Q: The target is a BON domain-containing protein from Bacteroidota.

Target sequence: MVDHSKNSLPPGEQEDRRIEEEIKRKLNAITTWDATGIKVKVKHRTVLLTGSVADSKALEQSVLVVFTVKGLKLIDNKISIRKEGIASIISHLASDIEAMTDDKDKDKDQ

Starting minibinder: SLDAWFFRVYQKVKENEKFNRMAREVYRERDPASMRRMLREAREDGIISDRDYRELRRLLERALAA

Predicted structure:
Amino acid sequence: MVDHSKNSLPPGEQEDRRIEEEIKRKLNAITTWDATGIKVKVKHRTVLLTGSVADSKALEQSVLVVFTVKGLKLIDNKISIRKEGIASIISHLASDIEAMTDDKDKDKDQ
Amino acid sequence: SLDAWFFRVYQKVKENEKFNRMAREVYRERDPASMRRMLREAREDGIISDRDYRELRRLLERALAA
């Protein structure tokens, strides 16, 4: 028989909220690279990072922001790098593929 | 830089809970002796190879000298 006689809020849920808010605040304070594409969720002190960033340097810095936050157990990093960093390779192939498919990927000059 | 070094260490140890936590703690401390100890322990525990250890140690010493 499992006994759950306590009436208080789960301290784990409060800690998850604190961790999530701190990470979001730190990401929102960044001005040197674009962090706006990152989504943060925290459950059972595991930090889930999703969304996208512009390049591998931004990916690196995203994870290191989380390193500065105490109290978490694990980092599940699922951030993708936007195709901008590999766009030249994909753009070259995409010109051939556009002759065969109706794909609305932007041709970018940059 | 030390940030690039820490991210590279993280990638090598991210699935090991002990060293994942240690890397984050050492990052916050920024103590070079702790950084070196972390690499030695990861090699001793078989989490990184001897080759990875030598490269990460070389990169660390370069980053600390800058």
């Amino acid at each position: 028989m499992v006994d759950h006689s306590k009436n208080s809020l789960p301290p784990g849920e409060q800690e998850d909220r604190r961790i999530e808010e701190e990470i979001k605040r730190k990401l929102n304070a960044i001005t040197t690279w674009d962090a706006t594409g990152i989504k943060v969720k925290v459950k059972h002190r595991t930090v889930l990072l999703t969304g996208s960033v512009a390049d591998s340097k931004a990916l690196e810095q995203s994870v290191l922001v989380v390193f500065t936050v105490k109290g978490l157990k694990l980092i599940d990093n699922k951030i993708s790098i936007r195709k901008e960093g590999i766009a030249s390779i994909i753009s070259h192939l995409a010109s051939d593929i556009e002759a065969m498919t109706d794909d609305k990927d932007k041709d970018k000059d940059q | 830089s030390l940030d690039a070094w820490f991210f590279r260490v993280y990638q090598k140890v991210k699935e090991n809970e002990k060293f994942n936590r240690m890397a984050r703690e050492v990052y916050r401390e920024r103590d070079p002796a702790s950084m070196r100890r972390m690499l030695r322990e990861a090699r001793e525990d078989g989490i990184i190879s001897d080759r990875d250890y030598r490269e990460l140690r070389r990169l660390l010493e370069r980053a600390l000298a800058a």

A: All structures and binding effects here come from computation, not measurement.

Q: The first round changes Met22 to Lys in the binder's second helix, where methionine has no lasting hold on the target. Is the binder predicted to engage more strongly?

A: No, less strongly. Lysine makes no lasting contact either. Binder Arg24 gains contact with target Ile75, but the contacts don't explain the decline.

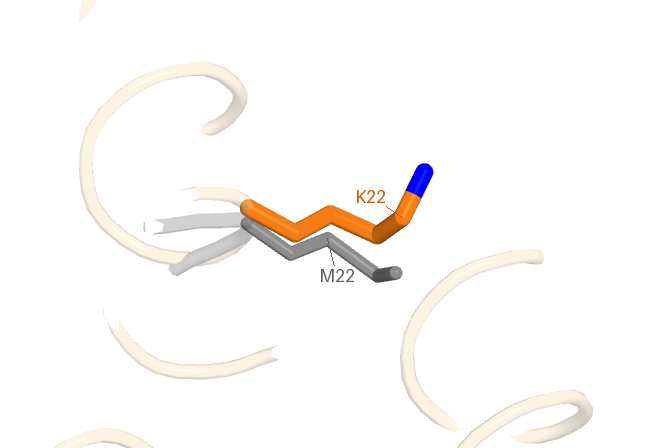
Met22 to Lys, with the old side chain gray, the new one orange, and no target residues (blue in close-ups) near enough to draw. Dashes in these pictures mark polar contacts in a single prediction; some don't hold up in repeat predictions, and the text doesn't count them.

Q: Binder Tyr10, in the first helix, rests against target Val63 and Phe67. I'm tempted to drop Tyr10 to Leu from the panel. Would I miss a better predicted binder?

A: No, drop it; predicted binding declines sharply. Leucine keeps only Phe67, the binder shifts, and its Arg24 and Arg28 lose some contacts. Leucine probably cannot span the surface the ring covers.

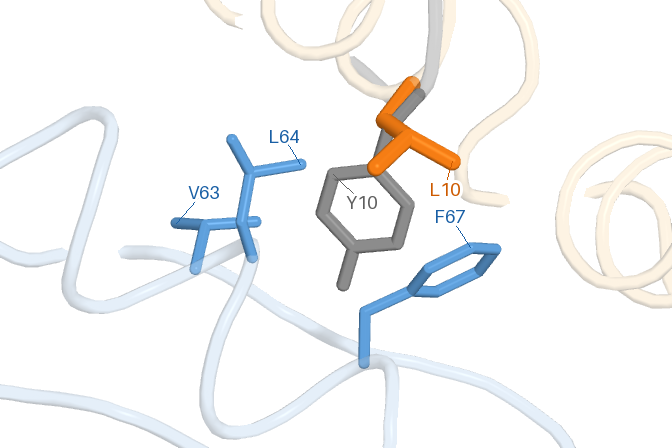
Tyr10 to Leu near target Val63, Leu64 and Phe67, with the old binder laid onto the new pose.

Q: Binder Tyr27, in the second helix, lies against target Leu64 and Phe67. Does the Tyr27 to Trp variant bind more tightly than the parent sequence in the model?

A: No, far less tightly. It cannot be placed reliably on the target. The larger ring may not fit this hydrophobic patch.

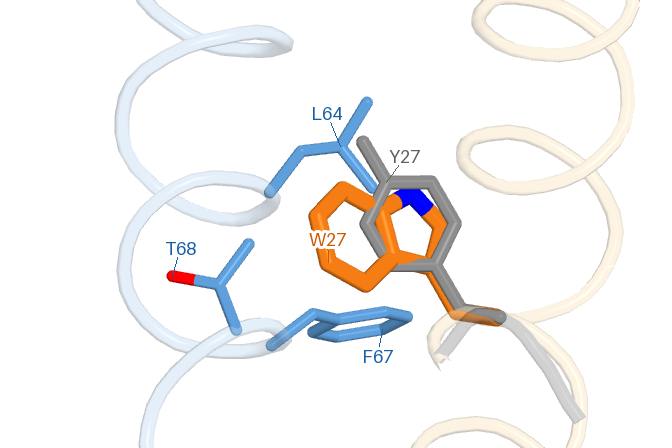
Tyr27 to Trp, overlaid on the parent's pose near target Leu64, Phe67 and Thr68.

Q: Glu15, in a binder loop, makes no consistent target contact. Describe the predicted binding consequence of Glu15 to Gly.

A: Decline. Glycine only grazes target Leu74, and its flexibility may loosen the link between the helices.

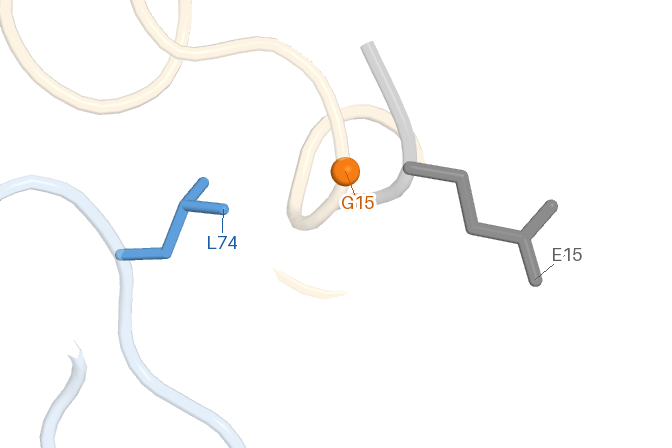
Glu15 to Gly near target Leu74.

Q: Arg24, in the binder's second helix, touches target Phe67 and Leu72 and hydrogen-bonds to the backbone of Leu72 and Lys73. Will Arg24 to Lys strengthen predicted binding?

A: No, it weakens it greatly, leaving no dependable binding arrangement. Lysine keeps the charge, but probably cannot bridge backbone carbonyls as arginine's broad guanidinium group can.

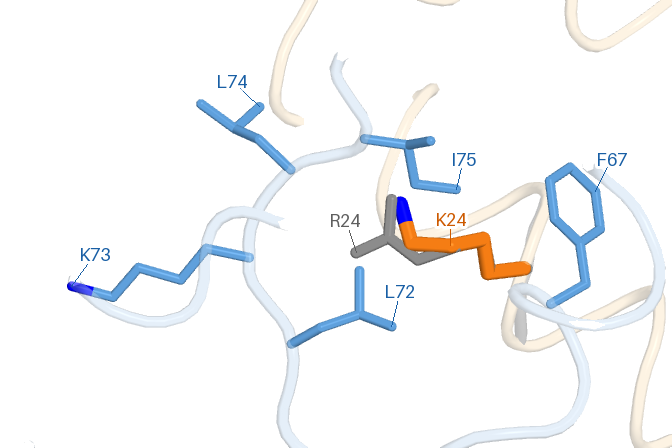
Arg24 to Lys, overlaid on the parent's pose near target Phe67, Leu72, Lys73, Leu74 and Ile75.

Q: Binder Phe7, in the first helix, sits against target Glu60 and Val63. If I drop Phe7 to Gln, do I miss a better binder?

A: No, predicted binding falls steeply, and the variant's placement is uncertain. A polar amide is probably a poor replacement for a ring covering nonpolar atoms of the target helix.

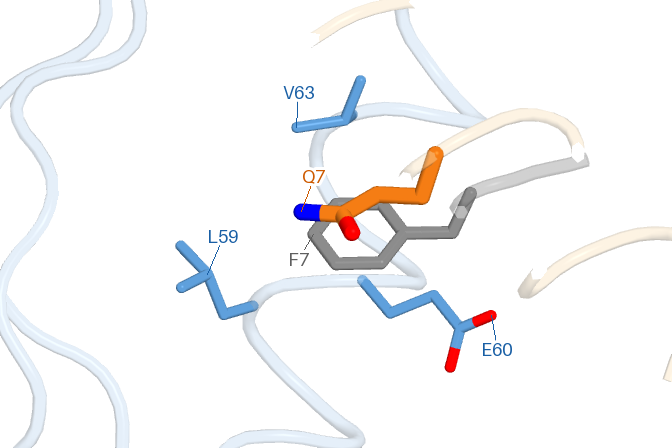
Phe7 to Gln near target Leu59, Glu60 and Val63.

Q: Its binder neighbor Phe6 just brushes target Leu64. Is the Phe6 to Trp variant expected to bind more tightly than the parent sequence?

A: No, much less tightly, with no convincing fit to the target. Phenylalanine's slight contact doesn't explain this; perhaps it supports the binder's own fold.

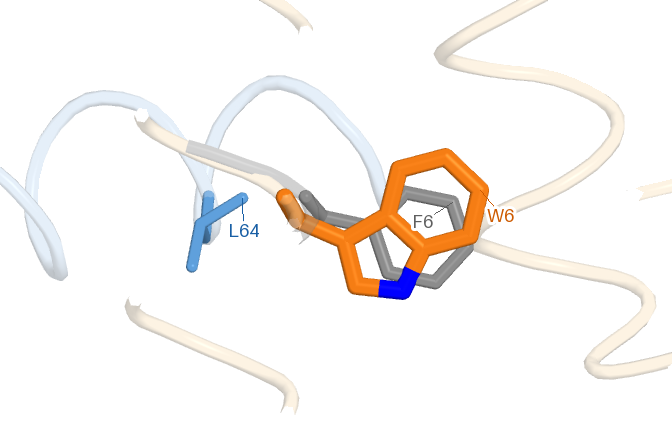
Phe6 to Trp, overlaid on the parent's pose near target Leu64.

Q: Asp3, early in the binder's first helix, hydrogen-bonds to target Gln61 and touches Leu64. What is predicted for binding with Asp3 to Asn?

A: Decline. Asparagine keeps the Leu64 contact but loses the hydrogen bond, suggesting that a charged carboxylate is the better partner for Gln61.

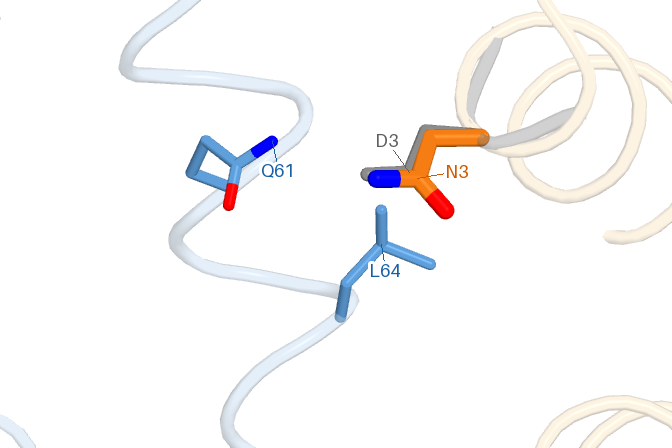
Asp3 to Asn near target Gln61 and Leu64, with the old binder laid onto the new pose.

Q: Will Asp3 to Pro, at that same contact with target Gln61 and Leu64, let the binder engage more strongly?

A: No, far less strongly in the prediction, which yields no trustworthy complex. Proline's side chain cannot hydrogen-bond to Gln61, and its rigid ring may also disturb the local fit.

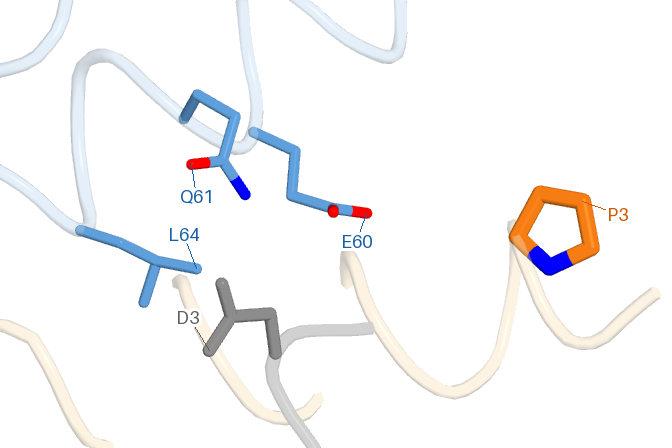
Asp3 to Pro, overlaid on the parent's pose near target Glu60, Gln61 and Leu64.

Q: Back at binder Phe6, which skims target Leu64, I'm tempted to skip Phe6 to Tyr. Would I miss a better binder?

A: No, skip it; predicted binding declines sharply. Tyrosine does reach target Val63 and Phe67, so added contact is no guarantee of improvement. Like tryptophan, it is larger and more polar than phenylalanine, which this site may not tolerate.

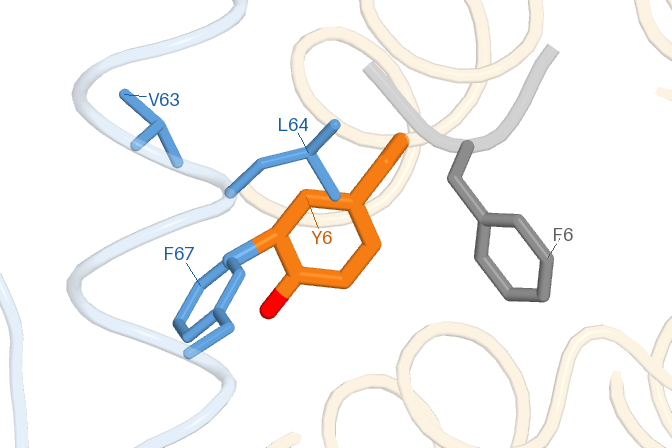
Phe6 to Tyr near target Val63, Leu64 and Phe67.

Q: Ala4, in the binder's first helix, makes glancing contact with target Glu60. Does the Ala4 to Ser variant bind more tightly than the parent sequence?

A: Yes, it is predicted to bind more tightly, and it becomes the parent sequence. Serine hydrogen-bonds to Glu60, probably helping because its hydroxyl gives the carboxylate a partner with little added bulk. Binder Glu17 also gains contact with target Leu74, and binder Arg24 with target Ile75.

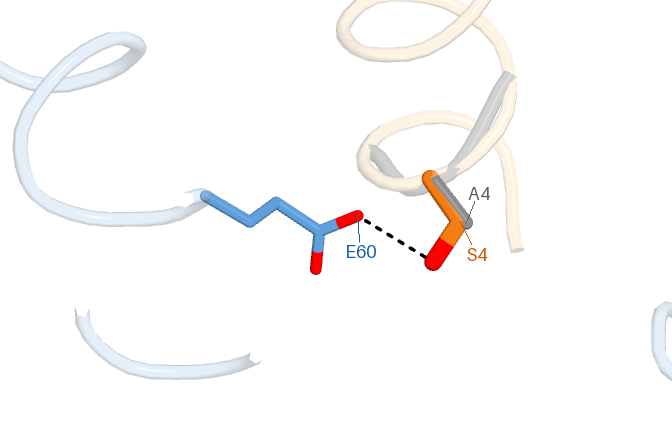
Ala4 to Ser near target Glu60, with the old binder laid onto the new pose.

Q: Gln11, in the binder's first helix, has no persistent target contact. Give a verdict on the predicted binding effect of Gln11 to Asn.

A: Decline. It is a large one, and the binder repositions, although asparagine makes no persistent contact either. Asparagine is less suited to helices and may unsettle this one.

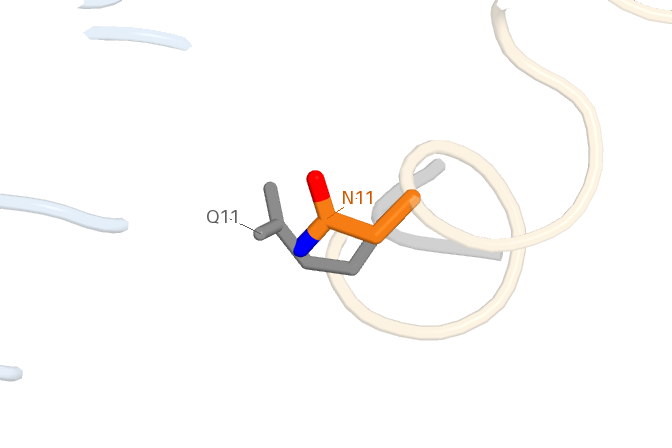
Gln11 to Asn, with no target residue close enough to draw.

Q: Arg28, in the binder's second helix, hydrogen-bonds to the backbone of target Phe67 and touches Thr68 and Lys70. Will Arg28 to Trp give stronger predicted engagement?

A: No, much weaker. Tryptophan retains only Thr68, and the binder sits differently. The rigid ring probably cannot reach the backbone at the target helix's end as flexible arginine does.

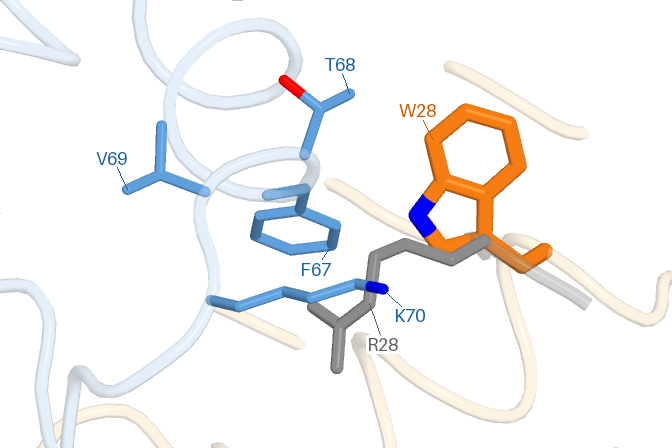
Arg28 to Trp near target Phe67, Thr68, Val69 and Lys70.

Q: In the current parent sequence, Tyr10 touches target Val63, Phe67 and Ile75 and hydrogen-bonds to Ile75's backbone. Would dropping Tyr10 to Ile mean missing a better binder?

A: No, predicted binding drops heavily. Isoleucine keeps only Phe67, and the binder moves. Its Ala23 meets target Phe67 and its Tyr27 trades Phe67 for Thr68, while its Arg24 loses the Ile75 contact and the Lys73 hydrogen bond. Like leucine, isoleucine seems too short, and it lacks a hydroxyl.

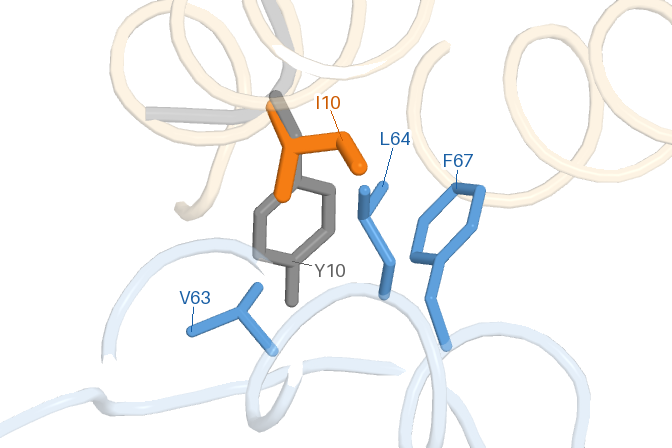
Tyr10 to Ile near target Val63, Leu64 and Phe67, with the old binder laid onto the new pose.

Q: Tyr10 to His puts another ring at those same contacts. Is this variant modelled to bind more tightly than the parent sequence?

A: No, less tightly, though the loss is milder than with isoleucine. Histidine keeps target Val63, Phe67 and Ile75 but not the hydrogen bond. The binder shifts, its Phe6 meeting target Phe67 and its Arg24 leaving target Ile75. A flat ring seems to preserve the packing, while the bond probably needs tyrosine's reach.

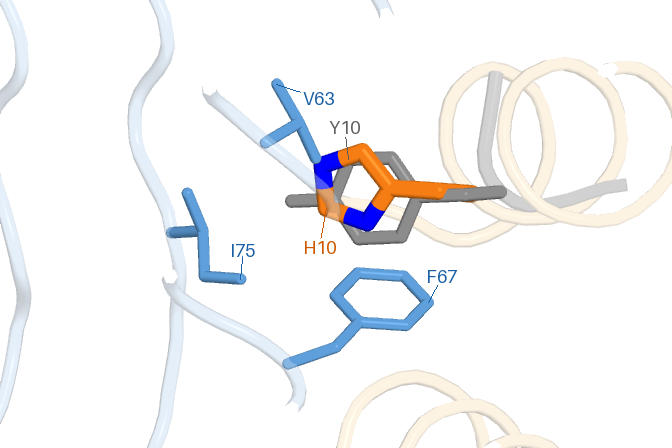
Tyr10 to His near target Val63, Phe67 and Ile75.

Q: Lys14, in the binder's loop, lightly touches target Leu74. What does Lys14 to Tyr do to predicted binding?

A: Decline. The fall is steep, and no reliable placement emerges. Losing such a faint contact doesn't explain it.

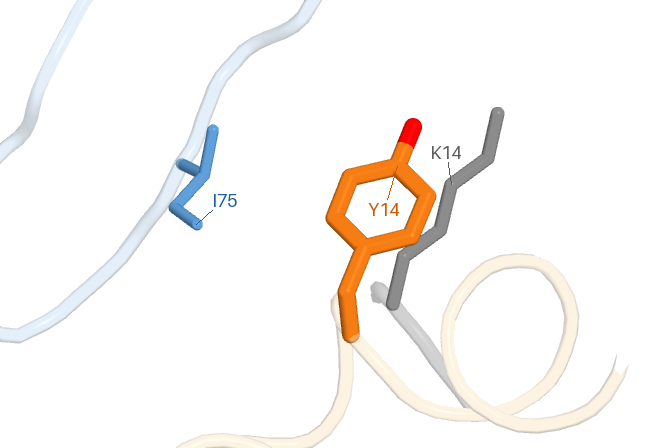
Lys14 to Tyr, overlaid on the parent's pose near target Ile75.

Q: Asn20, in the binder's second helix, rests against target Leu74. Will Asn20 to Gln let the binder engage more strongly?

A: Yes, more strongly by prediction, and the substitution joins Ser4 in the parent sequence. Glutamine keeps Leu74, touches Ile75 and hydrogen-bonds to its backbone; the extra methylene probably brings the amide within reach of that strand. Binder Tyr10 adds contact and a backbone hydrogen bond with target Asn77, and binder Ala23 meets target Phe67, while binder Glu17 leaves target Leu74.

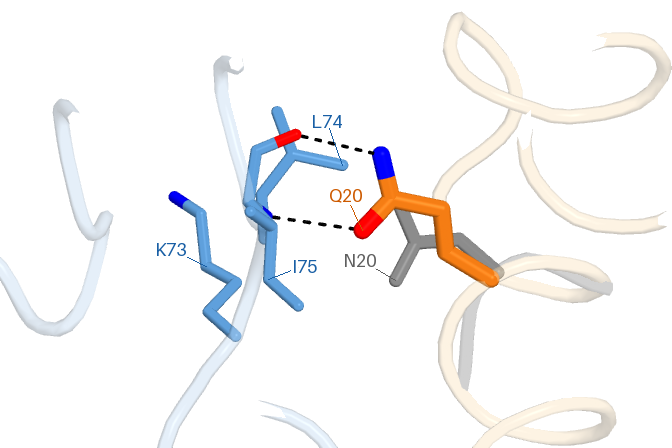
Asn20 to Gln near target Lys73, Leu74 and Ile75.

Q: Binder Tyr10 now touches target Val63, Phe67, Ile75 and Asn77, bonding to the backbone of Ile75 and Asn77. If I drop Tyr10 to Met, do I miss a better binder?

A: No, predicted binding declines sharply, and how the variant would sit is unclear. Methionine has length but neither ring nor hydroxyl, and the substitutions here together suggest that both matter.

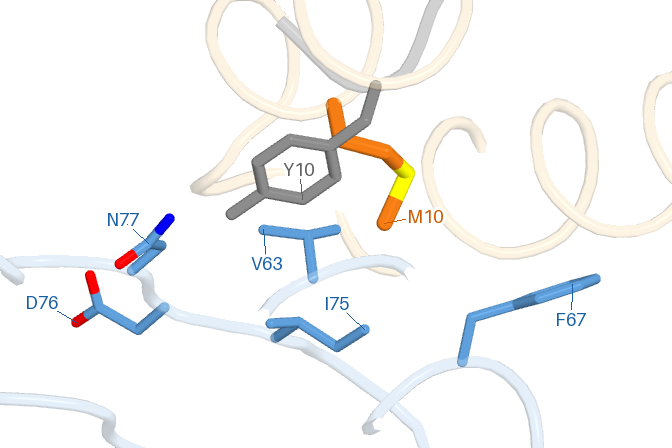
Tyr10 to Met near target Val63, Phe67, Ile75, Asp76 and Asn77.

Q: Which design is best overall?

A: The one carrying Ala4 to Ser and Asn20 to Gln. It is predicted to bind far better than the starting design, with a confidently modelled interface.

Final sequence: SLDSWFFRVYQKVKENEKFQRMAREVYRERDPASMRRMLREAREDGIISDRDYRELRRLLERALAA

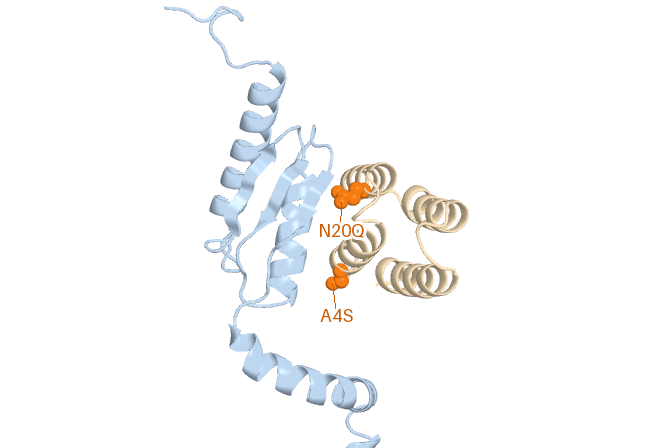
The final complex, with the target pale blue, the binder pale orange, and the changed side chains, Ser4 and Gln20, as orange spheres.

Q: What does this target want from a binder?

A: The predictions favor aromatic cover for the target helix: binder Phe7 over Leu59, Glu60 and Val63, Tyr10 over Val63 and Phe67, and Tyr27 over Leu64 and Phe67. That helix's polar side chains suit small hydrogen-bonding partners, binder Asp3 for Gln61 and Ser4 for Glu60.

They also favor side chains long enough to hydrogen-bond to the target's backbone: binder Tyr10 to Ile75 and Asn77, Gln20 to Ile75, Arg24 to Leu72 and Lys73, and Arg28 to Phe67.

They argue against removing those bonding groups, replacing the rings at binder positions 7 and 10, or enlarging those at 6 and 27. Even binder positions 11, 14, 15 and 22, with little or no target contact, should not be assumed free to change.